The target was DUF86 domain-containing protein.

Target sequence: MSVRSDAIFVLHILDAADKIAAYVKDLSEDAFRERSMVHDAVIRQIEIIGEATKNLSPEFRASHSAIPWGDMAGMRDKLIHGYMGVDLQAVWDTARDDVPALSSYLRRVVGSGEGSNGT

Starting minibinder: DEDESASLADFFAREVERFADSDDEDEVAYLLSIVLRYYDYRLEGGGDGDDDDDDDDEEAEAVRRSRRRLLRYIRSNPRLRRIYERVRRQ

Folding the sequences together gives this model.
């Protein structure tokens, strides 16, 4: 059984966040609402964030407990209302506010443990 | 209180070093490729248009240090050097 590095999943989260930022860059909310391919692209990246979060080791998540791992893992579920379809305002808010905030926070706290390696 | 590991880049470099001897060469190659791509992205100016002047400069320098350390480690490790040459080509 192979043990995969948590770095893989952290990088997947960061890459997905960067793609979301690129997809919505320079869009107004009205323009976003009319571009269904952008909605789908954003939702896809949110799914990747959730799956990568679920694949992080319990030890990694425990050592970075200030990060809201449960919210990250469940991000996609709050965007979909069963048969009612996609909540576009939730997708927009997630893309413009939540994902950038989580990405920034992840960058600042990962690696900030007791790694006093003299560099 | 200056023991703050400031650098996500250091974490990624250490993870490559930690997994360097893994039996799963494809996983090592994938890890190496995404870590190096992250470094290249950060050094190409992934913050275009930002006016903040403090964190970007120090983070970029941390990324440069981590990238140099990792490349030196790769060149000293024959297995990783072979894997790196494969990743770099494609």
């Amino acid at each position: 059984m192979s043990v995969r590095s948590d770095a893989i999943f952290v990088l997947h989260i960061l890459d997905a966040a960067d793609k979301i930022a690129a997809y919505v860059k320079d869009l107004s909310e009205d323009a976003f609402r009319e571009r269904s391919m952008v909605h789908d692209a954003v939702i896809r990246q949110i799914e990747i964030i959730g799956e990568a979060t679920k694949n992080l080791s319990p030890e990694f998540r425990a050592s970075h407990s200030a990060i809201p791992w449960g919210d990250m893992a469940g991000m996609r579920d709050k965007l979909i209302h069963g048969y009612m379809g996609v909540d576009l305002q939730a997708v927009w808010d997630t893309a413009r506010d939540d994902v950038p905030a989580l990405s920034s926070y992840l960058r600042r706290v990962v690696g900030s443990g007791e790694g006093s390696n003299g560099t | 209180d200056e023991d703050e590991s400031a650098s996500l880049a250091d974490f990624f470099a250490r993870e490559v070093e930690r997994f360097a001897d893994s039996d799963d060469e494809d996983e090592v190659a994938y890890l190496l490729s995404i870590v190096l791509r992250y470094y290249d992205y950060r050094l190409e100016g992934g913050g275009d248009g930002d006016d903040d002047d403090d964190d970007d400069d120090e983070e970029a320098e941390a990324v440069r240090r981590s990238r140099r350390r990792l490349l030196r480690y790769i060149r000293s490790n024959p297995r990783l050097r072979r894997i790196y040459e494969r990743v770099r080509r494609q």

All structures and binding effects here were computed, not measured.

## Variant 1

The binder swaps Glu27Ala and Tyr30Leu had a strongly negative predicted effect against the starting design. On the binder's second helix, Glu27 had rested against target Arg4, while Tyr30 touched target Ile8 and hydrogen-bonded to His12. The variant could not be placed reliably, possibly because neither new side chain can make polar contacts.

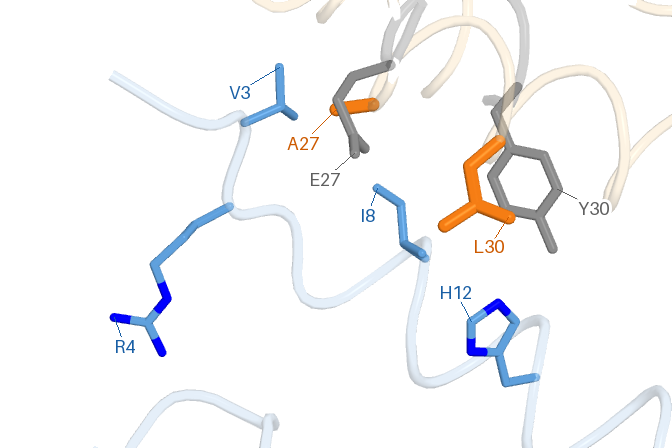
Glu27Ala and Tyr30Leu, with old side chains gray, new ones orange, and target Arg4, Ile8 and His12 blue. In every panel, a dashed line is a polar contact in that particular model; the text counts only contacts that most of the models share.

## Variant 2

For Phe11Trp with Val35Leu, the predicted effect was negative. Phe11, on the binder's first helix, had sat against target Ala7, Phe60 and Val110, whereas Val35 only grazed target Leu11. Both swaps added bulk, but with no dependable binding geometry, neither could be singled out.

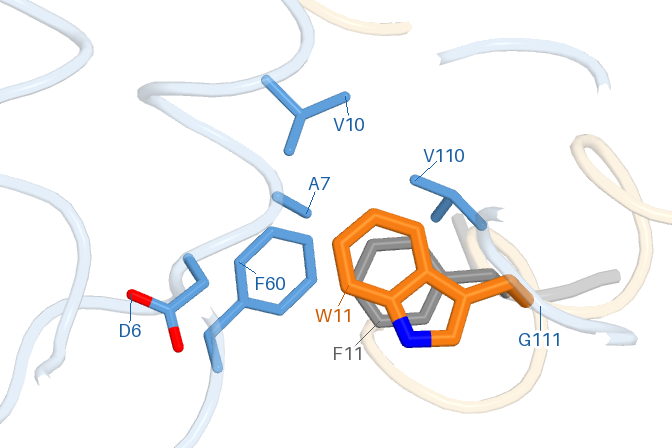
Phe11Trp beside target Ala7, Val10, Phe60 and Val110.

## Variant 3

Glu4Asp, Ser5Glu and Phe11Trp gave a positive predicted effect, and all three entered the running best. Binder loop positions 4 and 5 made no lasting target contact before or after. Trp11 kept the phenylalanine's partners and also reached target Asp6, Val10 and Glu114.

The larger indole plausibly covered this mostly hydrophobic patch better, though it was not tested alone. Since variant 2 shared that swap, either Val35Leu hurt there or the loop swaps helped here, or both.

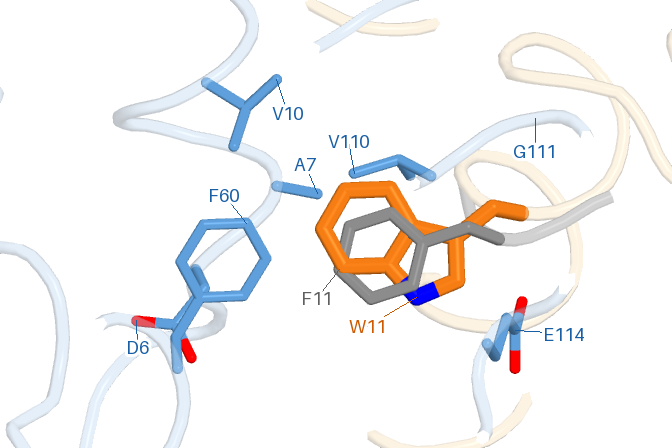
Phe11Trp with target Asp6, Val10, Phe60, Val110 and Glu114.

## Variant 4

Arg18Lys, Glu27Asp and Tyr30Phe were strongly negative in predicted effect. Binder Arg18 had no regular partner, but Glu27 formed a salt bridge with target Arg4 in the running best. Aspartate has a shorter reach, and phenylalanine lacks the hydroxyl for bonding to target His12. Either could explain why no clear binding mode emerged.

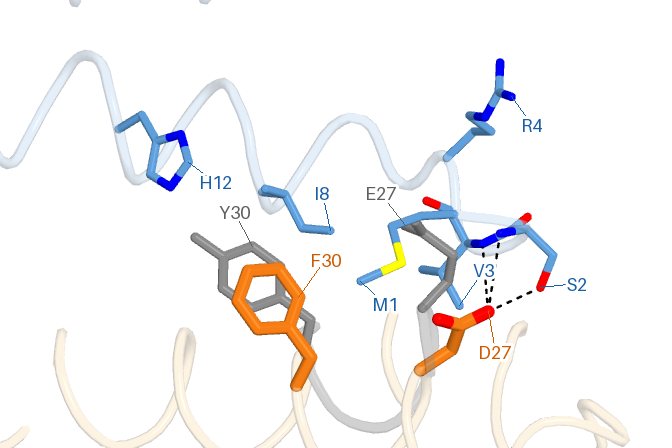
Glu27Asp and Tyr30Phe near target Arg4, Ile8 and His12.

## Variant 5

Combining Leu8Glu, Trp11Arg and Ala60Asp produced a large negative predicted effect. Binder Leu8 had leaned on target Arg107 and Val110, while Ala60, on the binder's third helix, lacked steady contact. The modelled complex was uncertain, perhaps because charges at binder positions 8 and 11 are costly to bury against nonpolar residues.

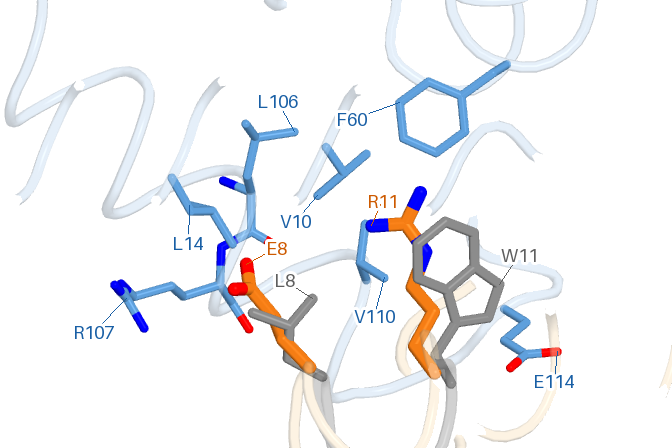
Trp11Arg and Leu8Glu, overlaid on the earlier design's pose, with target Phe60, Arg107 and Val110.

## Variant 6

The predicted effect of Phe19Met plus Ile34Gly was negative. Binder Phe19 had covered target loop residues Val3, Arg4 and Ser5, of which methionine kept only Ser5. Ile34 had pressed against target Leu11, which glycine hardly reached. Elsewhere, binder Trp11 lost target Glu114, and binder Leu31 shifted from target Ser5 to Ala7. Thinner packing was a likely cost, as was glycine's tendency to destabilize helices.

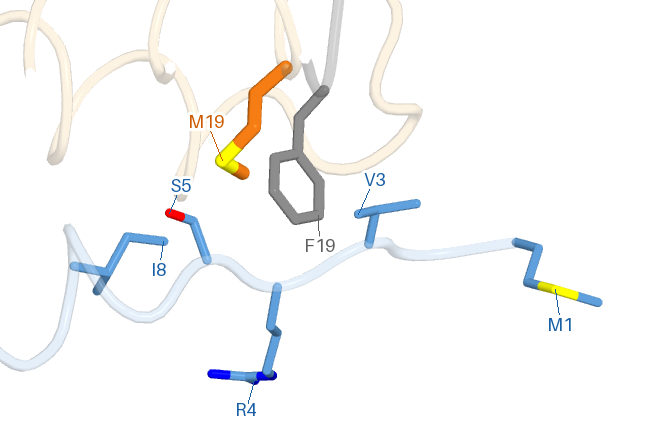
Phe19Met beside target Val3, Arg4 and Ser5.

## Variant 7

With Phe12Met and Arg14Tyr, the prediction was strongly negative. Binder Phe12 had nestled against target Ala7, Val10 and Leu11, while Arg14 merely brushed target Glu114. No trustworthy placement resulted. Trading a rigid ring for a flexible chain on that hydrophobic stretch seemed the likelier cause.

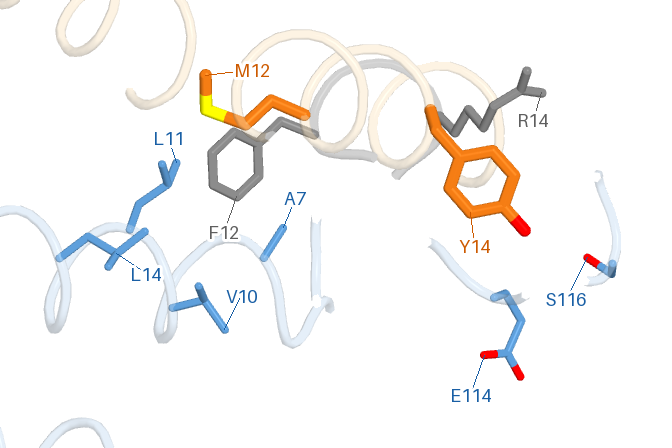
Phe12Met and Arg14Tyr with target Ala7, Val10, Leu11 and Glu114.

## Variant 8

Phe12Trp and Leu31Met had a sharply negative predicted effect. Binder Leu31 had contacted target Ser5 and Ile8, next to the patch under binder Phe12. Both swaps stayed hydrophobic, yet the binding geometry became uncertain, suggesting that shape mattered at one or both sites.

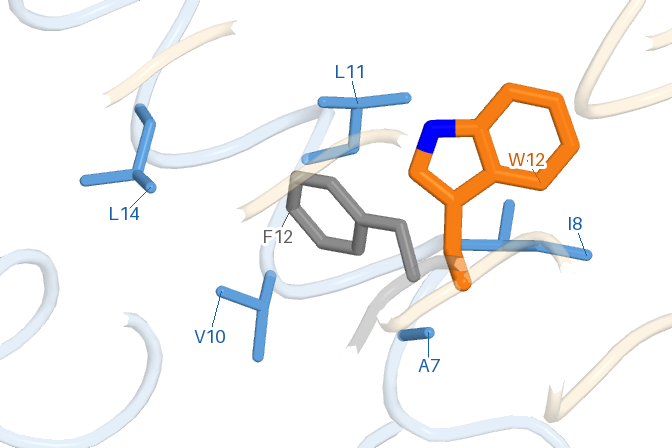
Phe12Trp near target Ala7, Val10, Leu11 and Leu14.

## Variant 9

Pairing Ala6His with Glu27Lys made the predicted effect strongly negative. Binder Ala6 had only skimmed target Gly111 and Ser112. Lys27 replaced the acid paired with target Arg4 by a like charge, so repulsion was plausible, although the model was too uncertain to show it.

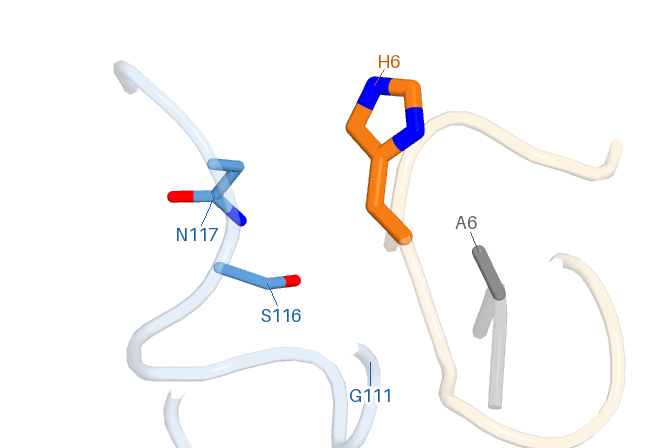
Ala6His near target Gly111, Ser116 and Asn117.

## Variant 10

Leu8Met, Trp11Leu and Leu31Phe brought a large negative predicted effect, with no convincing complex. Leucine probably could not span the surface around target Val10, Phe60 and Val110 as binder Trp11 had. A ring at binder position 31 might also have crowded target Ile8, and the contribution of Leu8Met could not be separated.

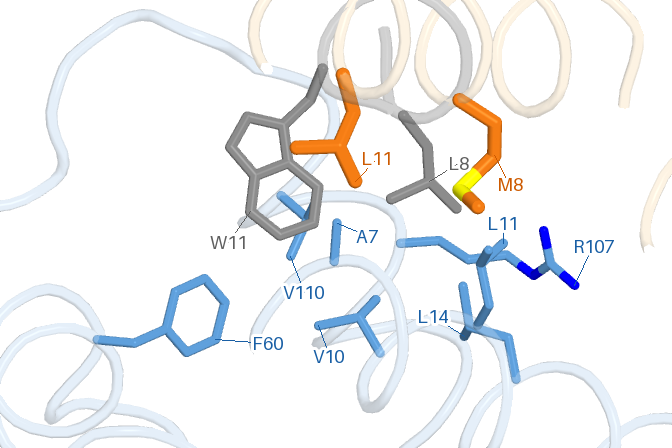
Trp11Leu and Leu8Met with target Val10, Phe60, Arg107 and Val110.

## Variant 11

For Ser7Ala, Trp11Arg and Ile34Phe, the predicted effect was strongly negative. Binder Ser7 had made only glancing contact with target Val110 and Gly111. As in variant 5, arginine replaced the indole on a largely nonpolar patch and no reliable placement followed. Extra bulk at binder position 34, against target Leu11, may have contributed.

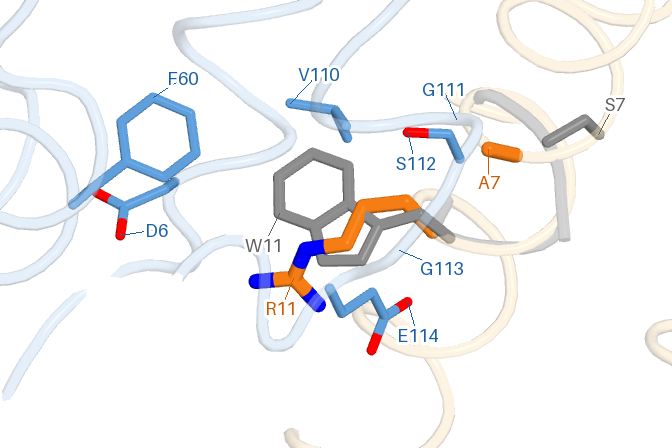
Trp11Arg and Ser7Ala, overlaid on the earlier design's pose, near target Phe60, Val110 and Gly111.

## Variant 12

Phe12Tyr, Arg14Gln and Glu15Val came out strongly negative in the prediction. Binder Glu15 had hydrogen-bonded to target Ser5 and touched Ala7. Valine's side chain cannot make that bond, and Tyr12 brought a hydroxyl to a position facing hydrophobic target residues. Both were plausible costs, but the new contacts remained unresolved.

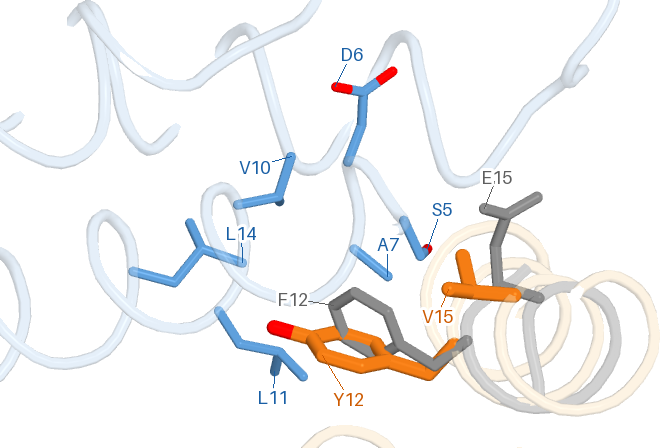
Phe12Tyr and Glu15Val, overlaid on the earlier design's pose, with target Ser5, Ala7, Val10 and Leu11.

## Variant 13

Together, Phe19His and Glu27Asp had a heavily negative predicted effect and left the binding mode unclear. Both original residues had contacted target Arg4. Histidine offered a smaller, more polar ring, and aspartate, as in variant 4, may have been too short for the salt bridge.

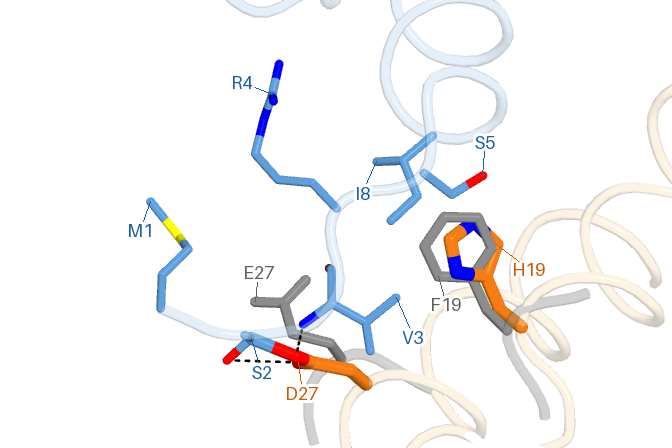
Phe19His and Glu27Asp beside target Val3, Arg4 and Ser5.

## Variant 14

The predicted effect of Leu8Ala and Phe19Ile was positive, and both joined the running best. Binder Ala8 gave up target Val110 but stayed against Arg107 and formed a backbone-to-backbone hydrogen bond with it. Ile19 left most of the target loop, just grazing Val3.

Binder Phe12 and Tyr38 gained target Leu14, and binder Tyr41 reached target Asp18. Meanwhile, binder Trp11 and Leu31 lost target Glu114 and Ser5, respectively. The smaller side chains may have let the binder settle closer to the target helices, though neither swap was isolated.

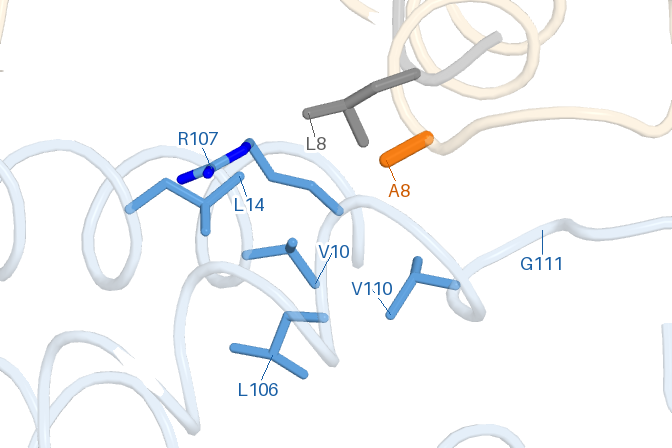
Leu8Ala with target Leu14, Arg107 and Val110.

## Variant 15

Against the new running best, Ser7Ala and Ile34Gly had a strongly negative predicted effect. Binder Ser7 had been peripheral, whereas Ile34 lay against target Ile8 and Leu11. No dependable complex emerged. As in variant 6, glycine probably cost both hydrophobic packing and helix stability.

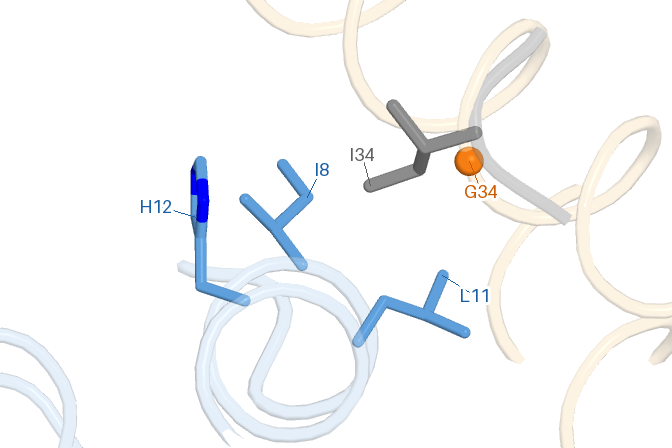
Ile34Gly beside target Ile8, Leu11 and His12.

## Variant 16

Ser7Ala, Arg42His and Gly45Arg were negative in predicted effect. Binder Arg42 had formed a salt bridge with target Asp18 while lying against the like-charged target Arg107. His42 made only a hydrogen bond to Asp18. Binder Ala7 and Asp4 picked up target Gly111 and Arg108, respectively, and binder position 45 still had no steady partner.

The binder also lost Ala8's backbone bond, Trp11's contact with target Asp6 and Tyr38's with target Leu14. These losses and the missing salt bridge apparently outweighed any relief from charge repulsion.

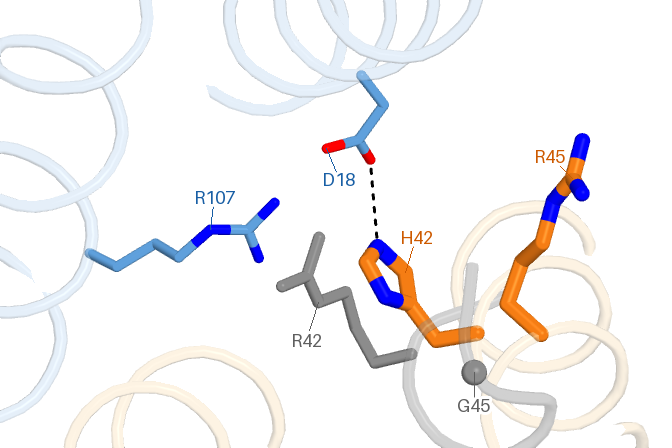
Arg42His and Gly45Arg with target Asp18 and Arg107.

## Variant 17

With Tyr30Glu, Tyr38Met and Asn77Ser, the predicted effect was strongly negative. Binder Tyr30 had engaged target Ile8 and His12, Tyr38 had covered target Leu11 and Leu14, and binder Asn77 had no persistent contact. Removing both rings from the second helix probably explained why the binder could no longer be placed with confidence.

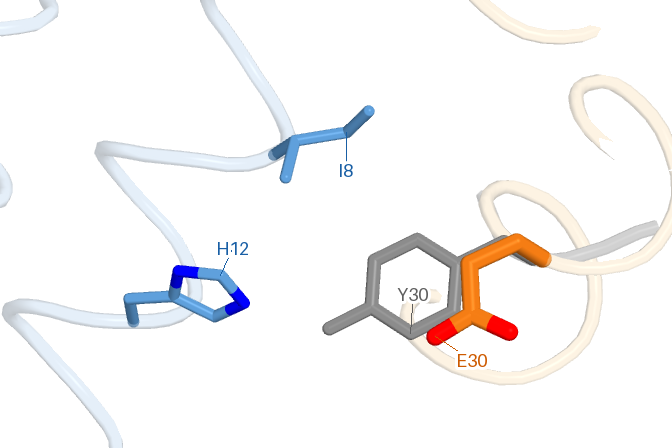
Tyr30Glu, overlaid on the earlier design's pose, beside target Ile8 and His12.

## What the predictions favored

Variant 14 was the overall best, carrying Glu4Asp, Ser5Glu, Leu8Ala, Phe11Trp and Phe19Ile. Their combined predicted effect relative to the start was strongly positive, and the interface was modelled with confidence.

Final sequence: DEDDEASAADWFAREVERIADSDDEDEVAYLLSIVLRYYDYRLEGGGDGDDDDDDDDEEAEAVRRSRRRLLRYIRSNPRLRRIYERVRRQ

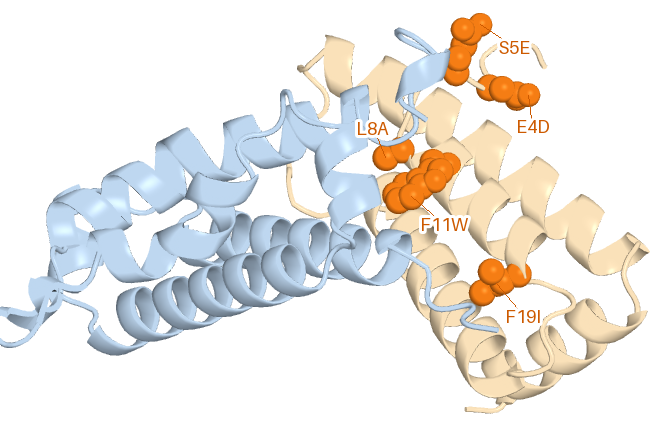
The final complex, with the target pale blue, the binder pale orange and side chains changed from the start as orange spheres.

On the binder's first helix, the predictions favored a broad Trp11 against target Val10, Phe60 and Val110, Phe12 against target Ala7, Leu11 and Leu14, and a small Ala8 beside target Arg107, introduced together with Ile19. On the second, hydrophobic Leu31, Ile34 and Tyr38 covered the target helix from Ala7 to Leu14.

Polar partners surrounded this core. Binder Glu15 and Tyr30 hydrogen-bonded to target Ser5 and His12, respectively, and binder Arg42 and Glu59 formed salt bridges with target Asp18 and Arg107. Every variant replacing binder Glu27 fared much worse, although its final contact was target Val3 rather than Arg4.

Because swaps always came in groups, the cautions remained inferences. The predictions disfavored charge at binder positions 8 and 11, glycine at 34, replacing Phe12 or Tyr30 even with similar residues, and shortening, removing or reversing the acid at 27.